The target is a transcriptional regulator from Bacteroidota, possibly a single domain of it, and the binder is an antibody Fv.

Target sequence: MGGESISQENLTGNTGIEKGYHCPGHDTLKLLAAKWNPLIFRMVYERPVRFSEMLRKLPGSNRQSLAVALKELEHAGMLHRVTVKLKPLHVEYTLTEKGSAMIEVYRQVYKADKLDKNAS

Starting heavy chain (HC) and light chain (LC): VH: EVQLVESGGGLVQPGRSLRLSCTTSGFTFGRFTLSWFRQAPGKGLEWVGFIRGRSKGGTAEYAAFVKGRFTISRDDSRSIAYLQMTSLKPEDTAVYYCSRYTLFLGSAAYWGQGTLVTVSS VL: DILMTQTPLSLSVTPGQPASISCKSSQSLVKSLRSTSLYWYLQKPGQSPQLLIYEALYRASGVPERFSGSGSGTDFTLKIRRVEAEDVGVYYCMQKLSTPLTFGQGTKVEIK

The target site spans a helix carrying Arg42 and Tyr45, the loop from Glu46 to Pro48, nearby strands including Thr94 and Leu95, and a helix running through Ser100 to Lys114. Numbering is sequential along each chain rather than by an antibody scheme. All structures and changes in binding here are predicted, not measured. Each trial is compared with the parent sequence, meaning the best design so far.

## Trial 1: HC G26S + F27Y + R31N

These mutations add hydroxyls to CDR-H1 and remove a positive charge. The starting antibody has no reliable pose, so the old contacts are unknown. Under this variant, interaction with the target is predicted to be disfavoured. It has no reliable pose either, so contacts cannot explain why.

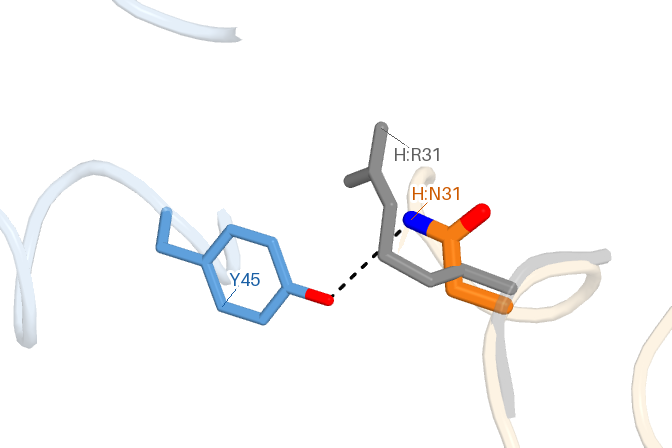
HC R31N near target Tyr45, with the old binder laid onto the new pose, the old side chain in gray, the new in orange and the target in blue. These views use one predicted model apiece and draw its polar contacts as dashes; the text goes by what most predictions agree on, which may be fewer bonds.

## Trial 2: HC R31K + G106L, LC L57I

Conservative swaps in CDR-H1 and CDR-L2 accompany added bulk in CDR-H3, again with no known contacts. If these go ahead, the parent sequence is expected to remain the better binder. The placement stays uncertain and offers no explanation.

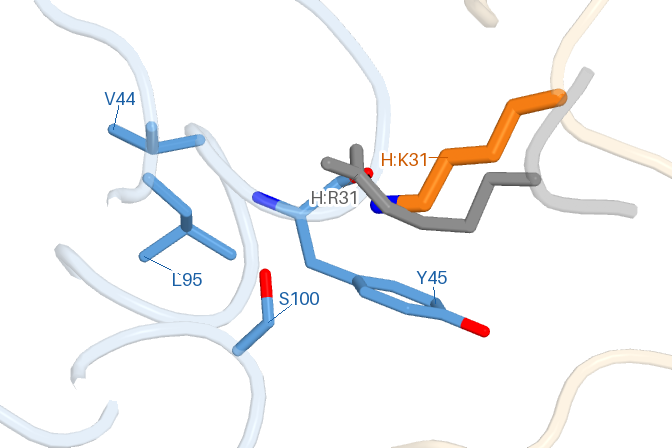
HC R31K near target Val44, Tyr45, Leu95 and Ser100.

## Trial 3: HC L103F, LC Y54W

Two residues with unknown contacts, in CDR-H3 and the LC framework, take larger aromatic side chains. The change helps predicted binding and is carried forward.

A credible pose emerges. HC Phe103 rests on target Ile103, and its backbone hydrogen-bonds to target Arg107. LC Trp54 lies against target Tyr110 and Lys111. The two probably give the antibody separate footholds on one helix, though neither is tested alone.

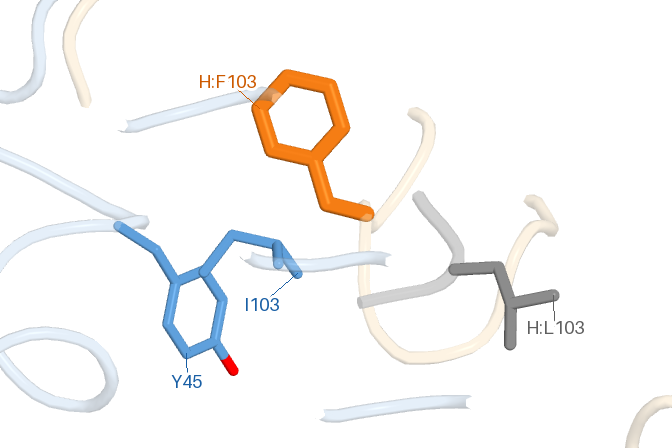
HC L103F near target Tyr45 and Ile103, with the old binder laid onto the new pose.

## Trial 4: HC R31Y + F103Y, LC L57P

HC Arg31 grazes target Leu95, HC Phe103 contacts target Ile103 and Arg107, and LC Leu57 brushes target Asn118. Here's the takeaway: predicted binding deteriorates sharply.

The pose becomes unreliable. A hydroxyl may fit poorly near target Ile103, or proline may distort CDR-L2, but the causes cannot be separated.

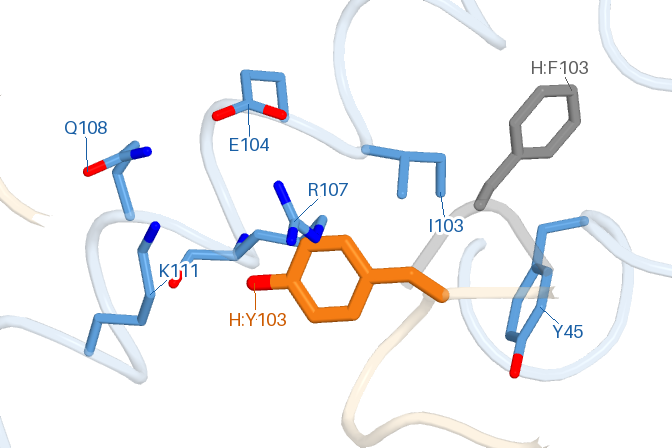
HC F103Y near target Tyr45, Ile103 and Arg107, with the variant laid onto the earlier pose.

## Trial 5: HC G26A + F32Y + F104Y

HC Gly26 lightly touches target Arg47, and HC Phe32 skims target Tyr45 and Glu46. HC Phe104 packs against target Arg107 and Tyr110, with a backbone hydrogen bond to the former. Under this variant, the modelled interaction is strongly disfavoured.

No dependable pose remains. Burying a hydroxyl without a partner is costly, which might apply to either new tyrosine.

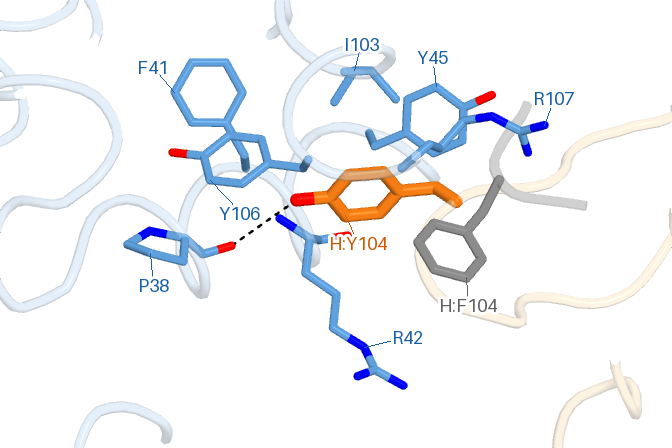
HC F104Y near target Arg42, Tyr45, Tyr106 and Arg107.

## Trial 6: HC F104W, LC Y54W replaced through W54E

HC Phe104 sits against target Arg107 and Tyr110, while LC Trp54 covers target Tyr110 and Lys111. If both mutations go ahead, the parent sequence is predicted to bind better than the variant.

The pose is again uncertain. Glutamate could pair with a lysine, but it probably cannot replace the broad packing surface of tryptophan.

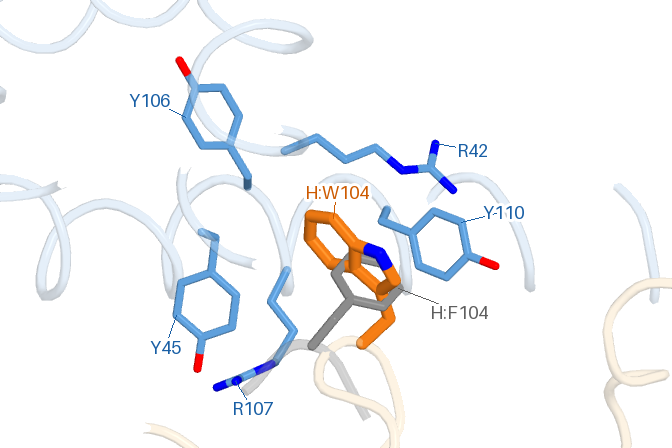
HC F104W near target Arg42, Tyr45, Tyr106, Arg107 and Tyr110.

## Trial 7: HC T102S + F104W, LC Y58F

HC Thr102 has no stable contact, HC Phe104 meets target Arg107 and Tyr110, and LC Tyr58 leans on target Lys111 and Lys114. The change helps computed binding, and the variant becomes the parent sequence.

HC Trp104 packs among target Arg42, Tyr45, Tyr106, Arg107 and Tyr110, and its backbone bonds to target Glu46 and Arg107. Tyrosine rings and long arginine side chains make good surroundings for an indole. HC Ser102 and Arg100 gain hydrogen bonds to target Glu46, although HC Thr28 and Phe103 each lose a backbone bond. LC Phe58 adds target Tyr110 to its contacts.

The gain plausibly comes from this richer CDR-H3 network. It also casts suspicion on LC W54E in trial 6.

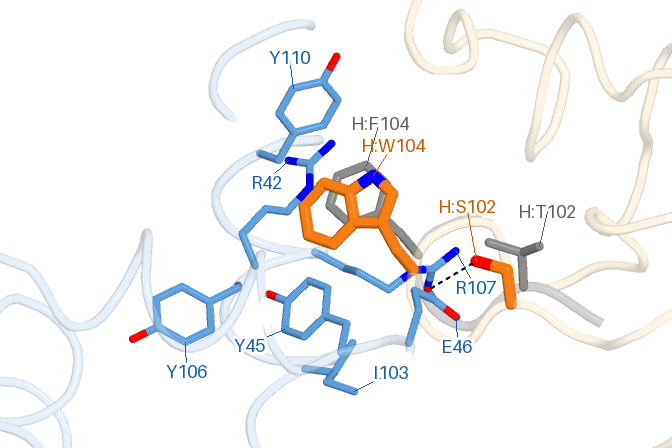
HC F104W + T102S near target Arg42, Tyr45, Glu46, Tyr106, Arg107 and Tyr110.

## Trial 8: HC F27W, LC E55P

HC Phe27 rests on target Arg47, and LC Glu55 forms salt bridges with target Arg107 and Lys111. The takeaway here is that predicted binding deteriorates greatly.

The model finds no trustworthy pose. Proline removes the charge facing this basic helix and constrains CDR-L2, a likely cause, though the larger HC ring could contribute.

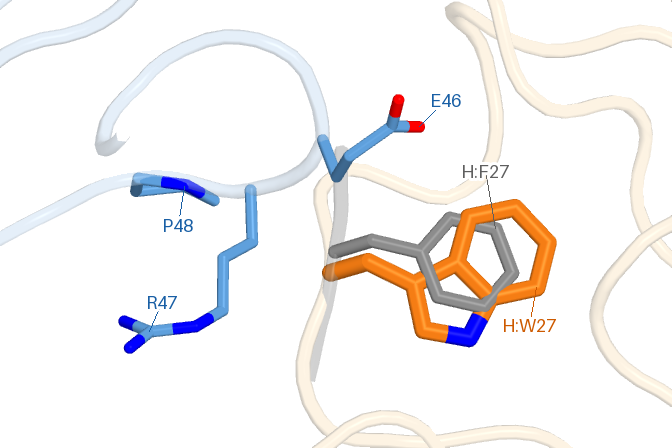
HC F27W near target Glu46, Arg47 and Pro48, with the variant laid onto the earlier pose.

## Trial 9: HC S102Y + F103Y

HC Ser102 hydrogen-bonds to target Glu46, and HC Phe103 packs against target Ile103. Under this variant, interaction is expected to be disfavoured.

Both contacts vanish. HC Tyr102 only grazes target Tyr45, to which the HC Tyr103 backbone now bonds. HC Arg100 loses its bond to the target Glu46 backbone. New CDR-H1 contacts apparently cannot make up for the disturbed network.

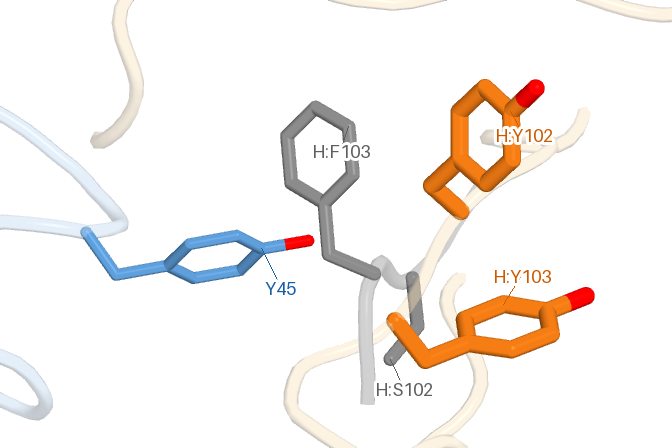
HC F103Y + S102Y near target Tyr45, with the old binder laid onto the new pose.

## Trial 10: HC F32W + G106T + Y110A

HC Phe32 and Tyr110 both lie against target Glu46, while HC Gly106 just reaches target Arg107. If these mutations go ahead, the parent sequence is predicted to be by far the better binder.

HC Trp32 shifts to target Tyr45, HC Thr106 meets target Glu46, and HC Ala110 makes no lasting contact. HC Arg100 and Ser102 both lose hydrogen bonds to target Glu46, suggesting that reshaping their surroundings displaces them.

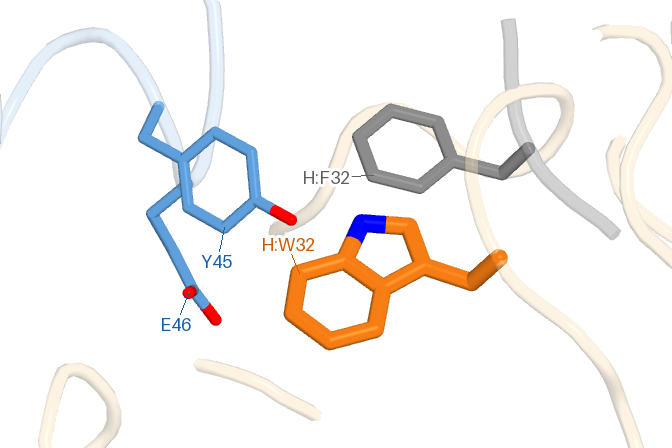
HC F32W near target Tyr45 and Glu46.

## Trial 11: HC F32Y + R100F

HC Phe32 packs against target Glu46, which HC Arg100 holds by a salt bridge and a hydrogen bond to its backbone. The change badly hurts predicted binding.

No convincing pose survives. Phenylalanine can make neither of the arginine's bonds, a plausible cause, but HC F32Y also appears in the large loss of trial 5.

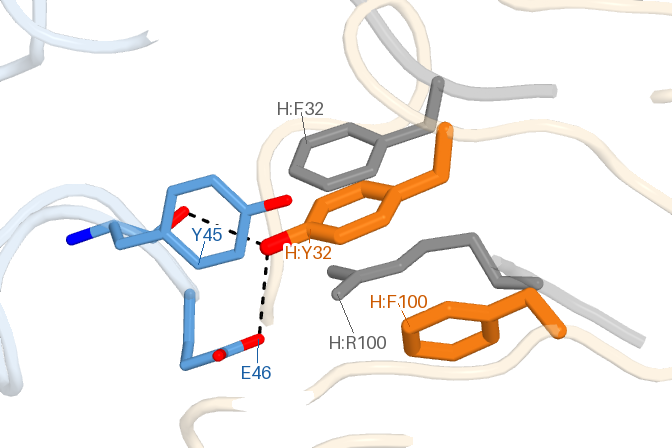
HC F32Y + R100F near target Tyr45 and Glu46.

## Trial 12: HC R31W + W104E

HC Arg31 hydrogen-bonds to target Ser100 and the target Leu95 backbone. HC Trp104 occupies the pocket of target tyrosines and arginines. Here's the takeaway: computed binding deteriorates steeply.

The pose is lost. Despite the nearby positive charges, glutamate probably fills too little of the pocket, and tryptophan at HC 31 is unlikely to reproduce arginine's bonds.

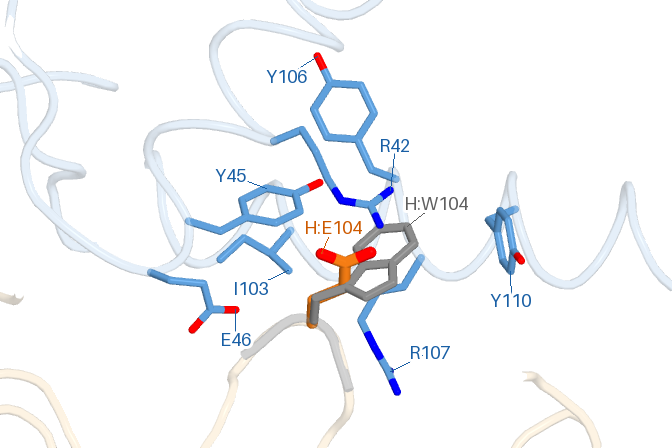
HC W104E near target Arg42, Tyr45, Tyr106, Arg107 and Tyr110, with the variant laid onto the earlier pose.

## Trial 13: HC S55R + Y110H, LC F58Y

HC Ser55 brushes target Glu97, HC Tyr110 rests on target Glu46, and LC Phe58 covers target Tyr110, Lys111 and Lys114. Under this variant, predicted interaction is essentially unaffected, and the parent sequence stays.

HC Arg55 gains a salt bridge to target Glu97, while HC His110 only skims target Glu46 and LC Arg34 leaves target Leu115. These effects may cancel. LC Tyr58 keeps the same partners, suggesting that either ring serves.

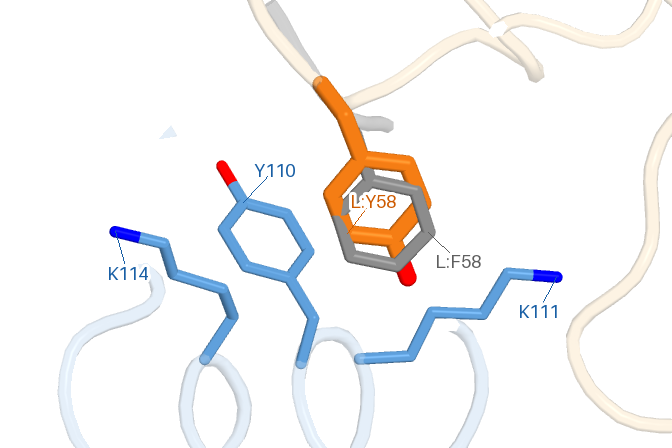
LC F58Y near target Tyr110, Lys111 and Lys114.

## Trial 14: HC G30S + F103R + L105E

HC Gly30 has no stable contact, HC Phe103 sits on target Ile103, and HC Leu105 grazes target Arg107. If these go ahead, the parent sequence is predicted to be outperformed, so all three are kept.

HC Arg103 retains the packing, hydrogen-bonds to target Ser100 and uses its backbone to bond to target Glu46. Its aliphatic stem and polar tip seem to suit this mixed surface. HC Ser30 still makes no steady contact, and HC Glu105 sits near the like charge of target Glu46, so they may simply be passengers. Some CDR-H1 contacts are lost.

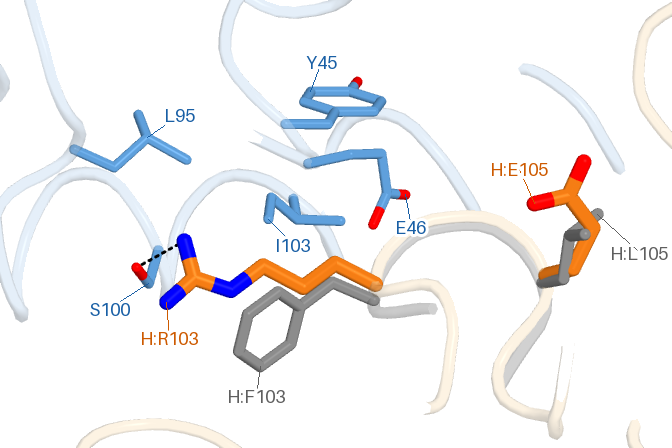
HC F103R + L105E near target Tyr45, Glu46, Leu95, Ser100 and Ile103.

## Trial 15: HC T28I, LC K31N

HC Thr28 only brushes target Pro48 and Thr94, and LC Lys31 has no persistent contact. The change helps modelled binding and is adopted.

HC Ile28 packs against both target residues, probably because its larger nonpolar side chain fits the proline ring and threonine methyl. LC Asn31 stays out of steady contact, but LC Ser35 replaces LC Arg34 in hydrogen-bonding to target Lys111, so either mutation may contribute.

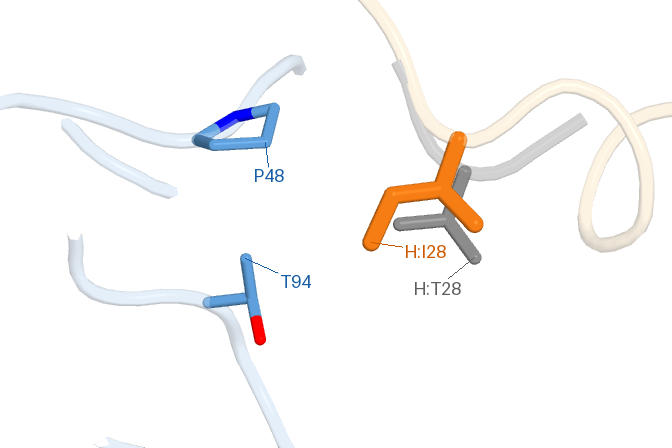
HC T28I near target Pro48 and Thr94.

## Trial 16: HC S55A + Y110W, LC S35E

HC Ser55 has no stable contact, HC Tyr110 lies on target Glu46, and LC Ser35 hydrogen-bonds to target Lys111. The takeaway is that predicted binding holds about steady, and the parent sequence is retained.

HC Trp110 preserves the packing, and HC Ala55 remains unengaged. LC Glu35 forms a salt bridge with target Lys111 but approaches target Glu104, so repulsion may offset attraction.

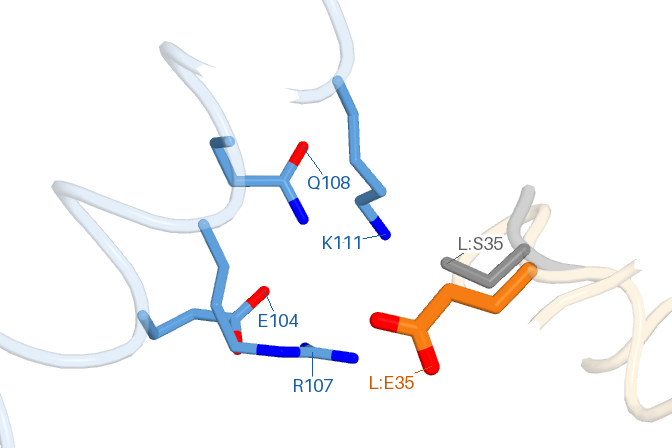
LC S35E near target Glu104, Arg107, Gln108 and Lys111.

## What the target wants

The best design comes from trial 15. It has a confidently modelled interface and is predicted to bind far better than the start. It carries HC T28I + G30S + T102S + L103R + F104W + L105E and LC K31N + Y54W + Y58F.

Final sequence: VH: EVQLVESGGGLVQPGRSLRLSCTTSGFIFSRFTLSWFRQAPGKGLEWVGFIRGRSKGGTAEYAAFVKGRFTISRDDSRSIAYLQMTSLKPEDTAVYYCSRYSRWEGSAAYWGQGTLVTVSS VL: DILMTQTPLSLSVTPGQPASISCKSSQSLVNSLRSTSLYWYLQKPGQSPQLLIWEALFRASGVPERFSGSGSGTDFTLKIRRVEAEDVGVYYCMQKLSTPLTFGQGTKVEIK

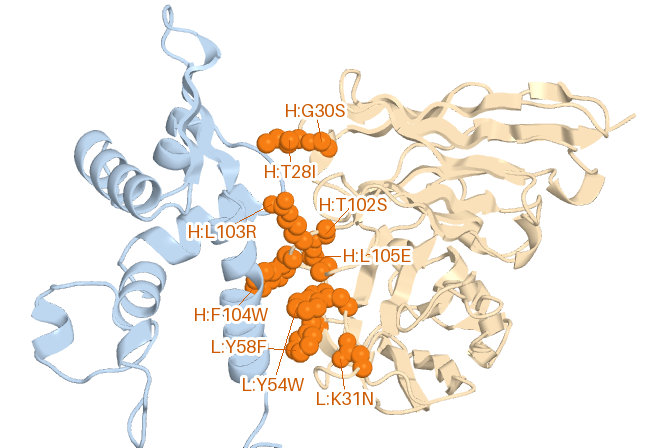
The whole final complex, with the target in pale blue, the binder in pale orange and side chains that differ from the start as orange spheres.

The predictions favor an interface centred on CDR-H3. Tryptophan at HC 104 fills the pocket of target Arg42, Tyr45, Tyr106, Arg107 and Tyr110. Arginine at HC 100 and a small hydroxyl side chain at HC 102 hold target Glu46, with an aromatic at HC 110 alongside. Arginine at HC 103 combines packing on target Ile103 with hydrogen bonds to target Ser100 and the target Tyr45 backbone.

On one flank, they favor a nonpolar HC 28 against target Pro48 and Thr94, and HC Arg31 bonding to the target Leu95 backbone. On the other, they favor aromatics at LC 54 and 58 over target Tyr110 and Lys111, with an acid at LC 55 pairing with target Arg107 and Lys111.

They argue against trading the anchoring tryptophans for glutamate, putting proline in CDR-L2, placing tyrosine at HC 103, or enlarging HC 32 and 102 near target Glu46. Variants with extra salt bridges at the rim show no net predicted gain. Because the mutations come in groups, each of these preferences remains an inference.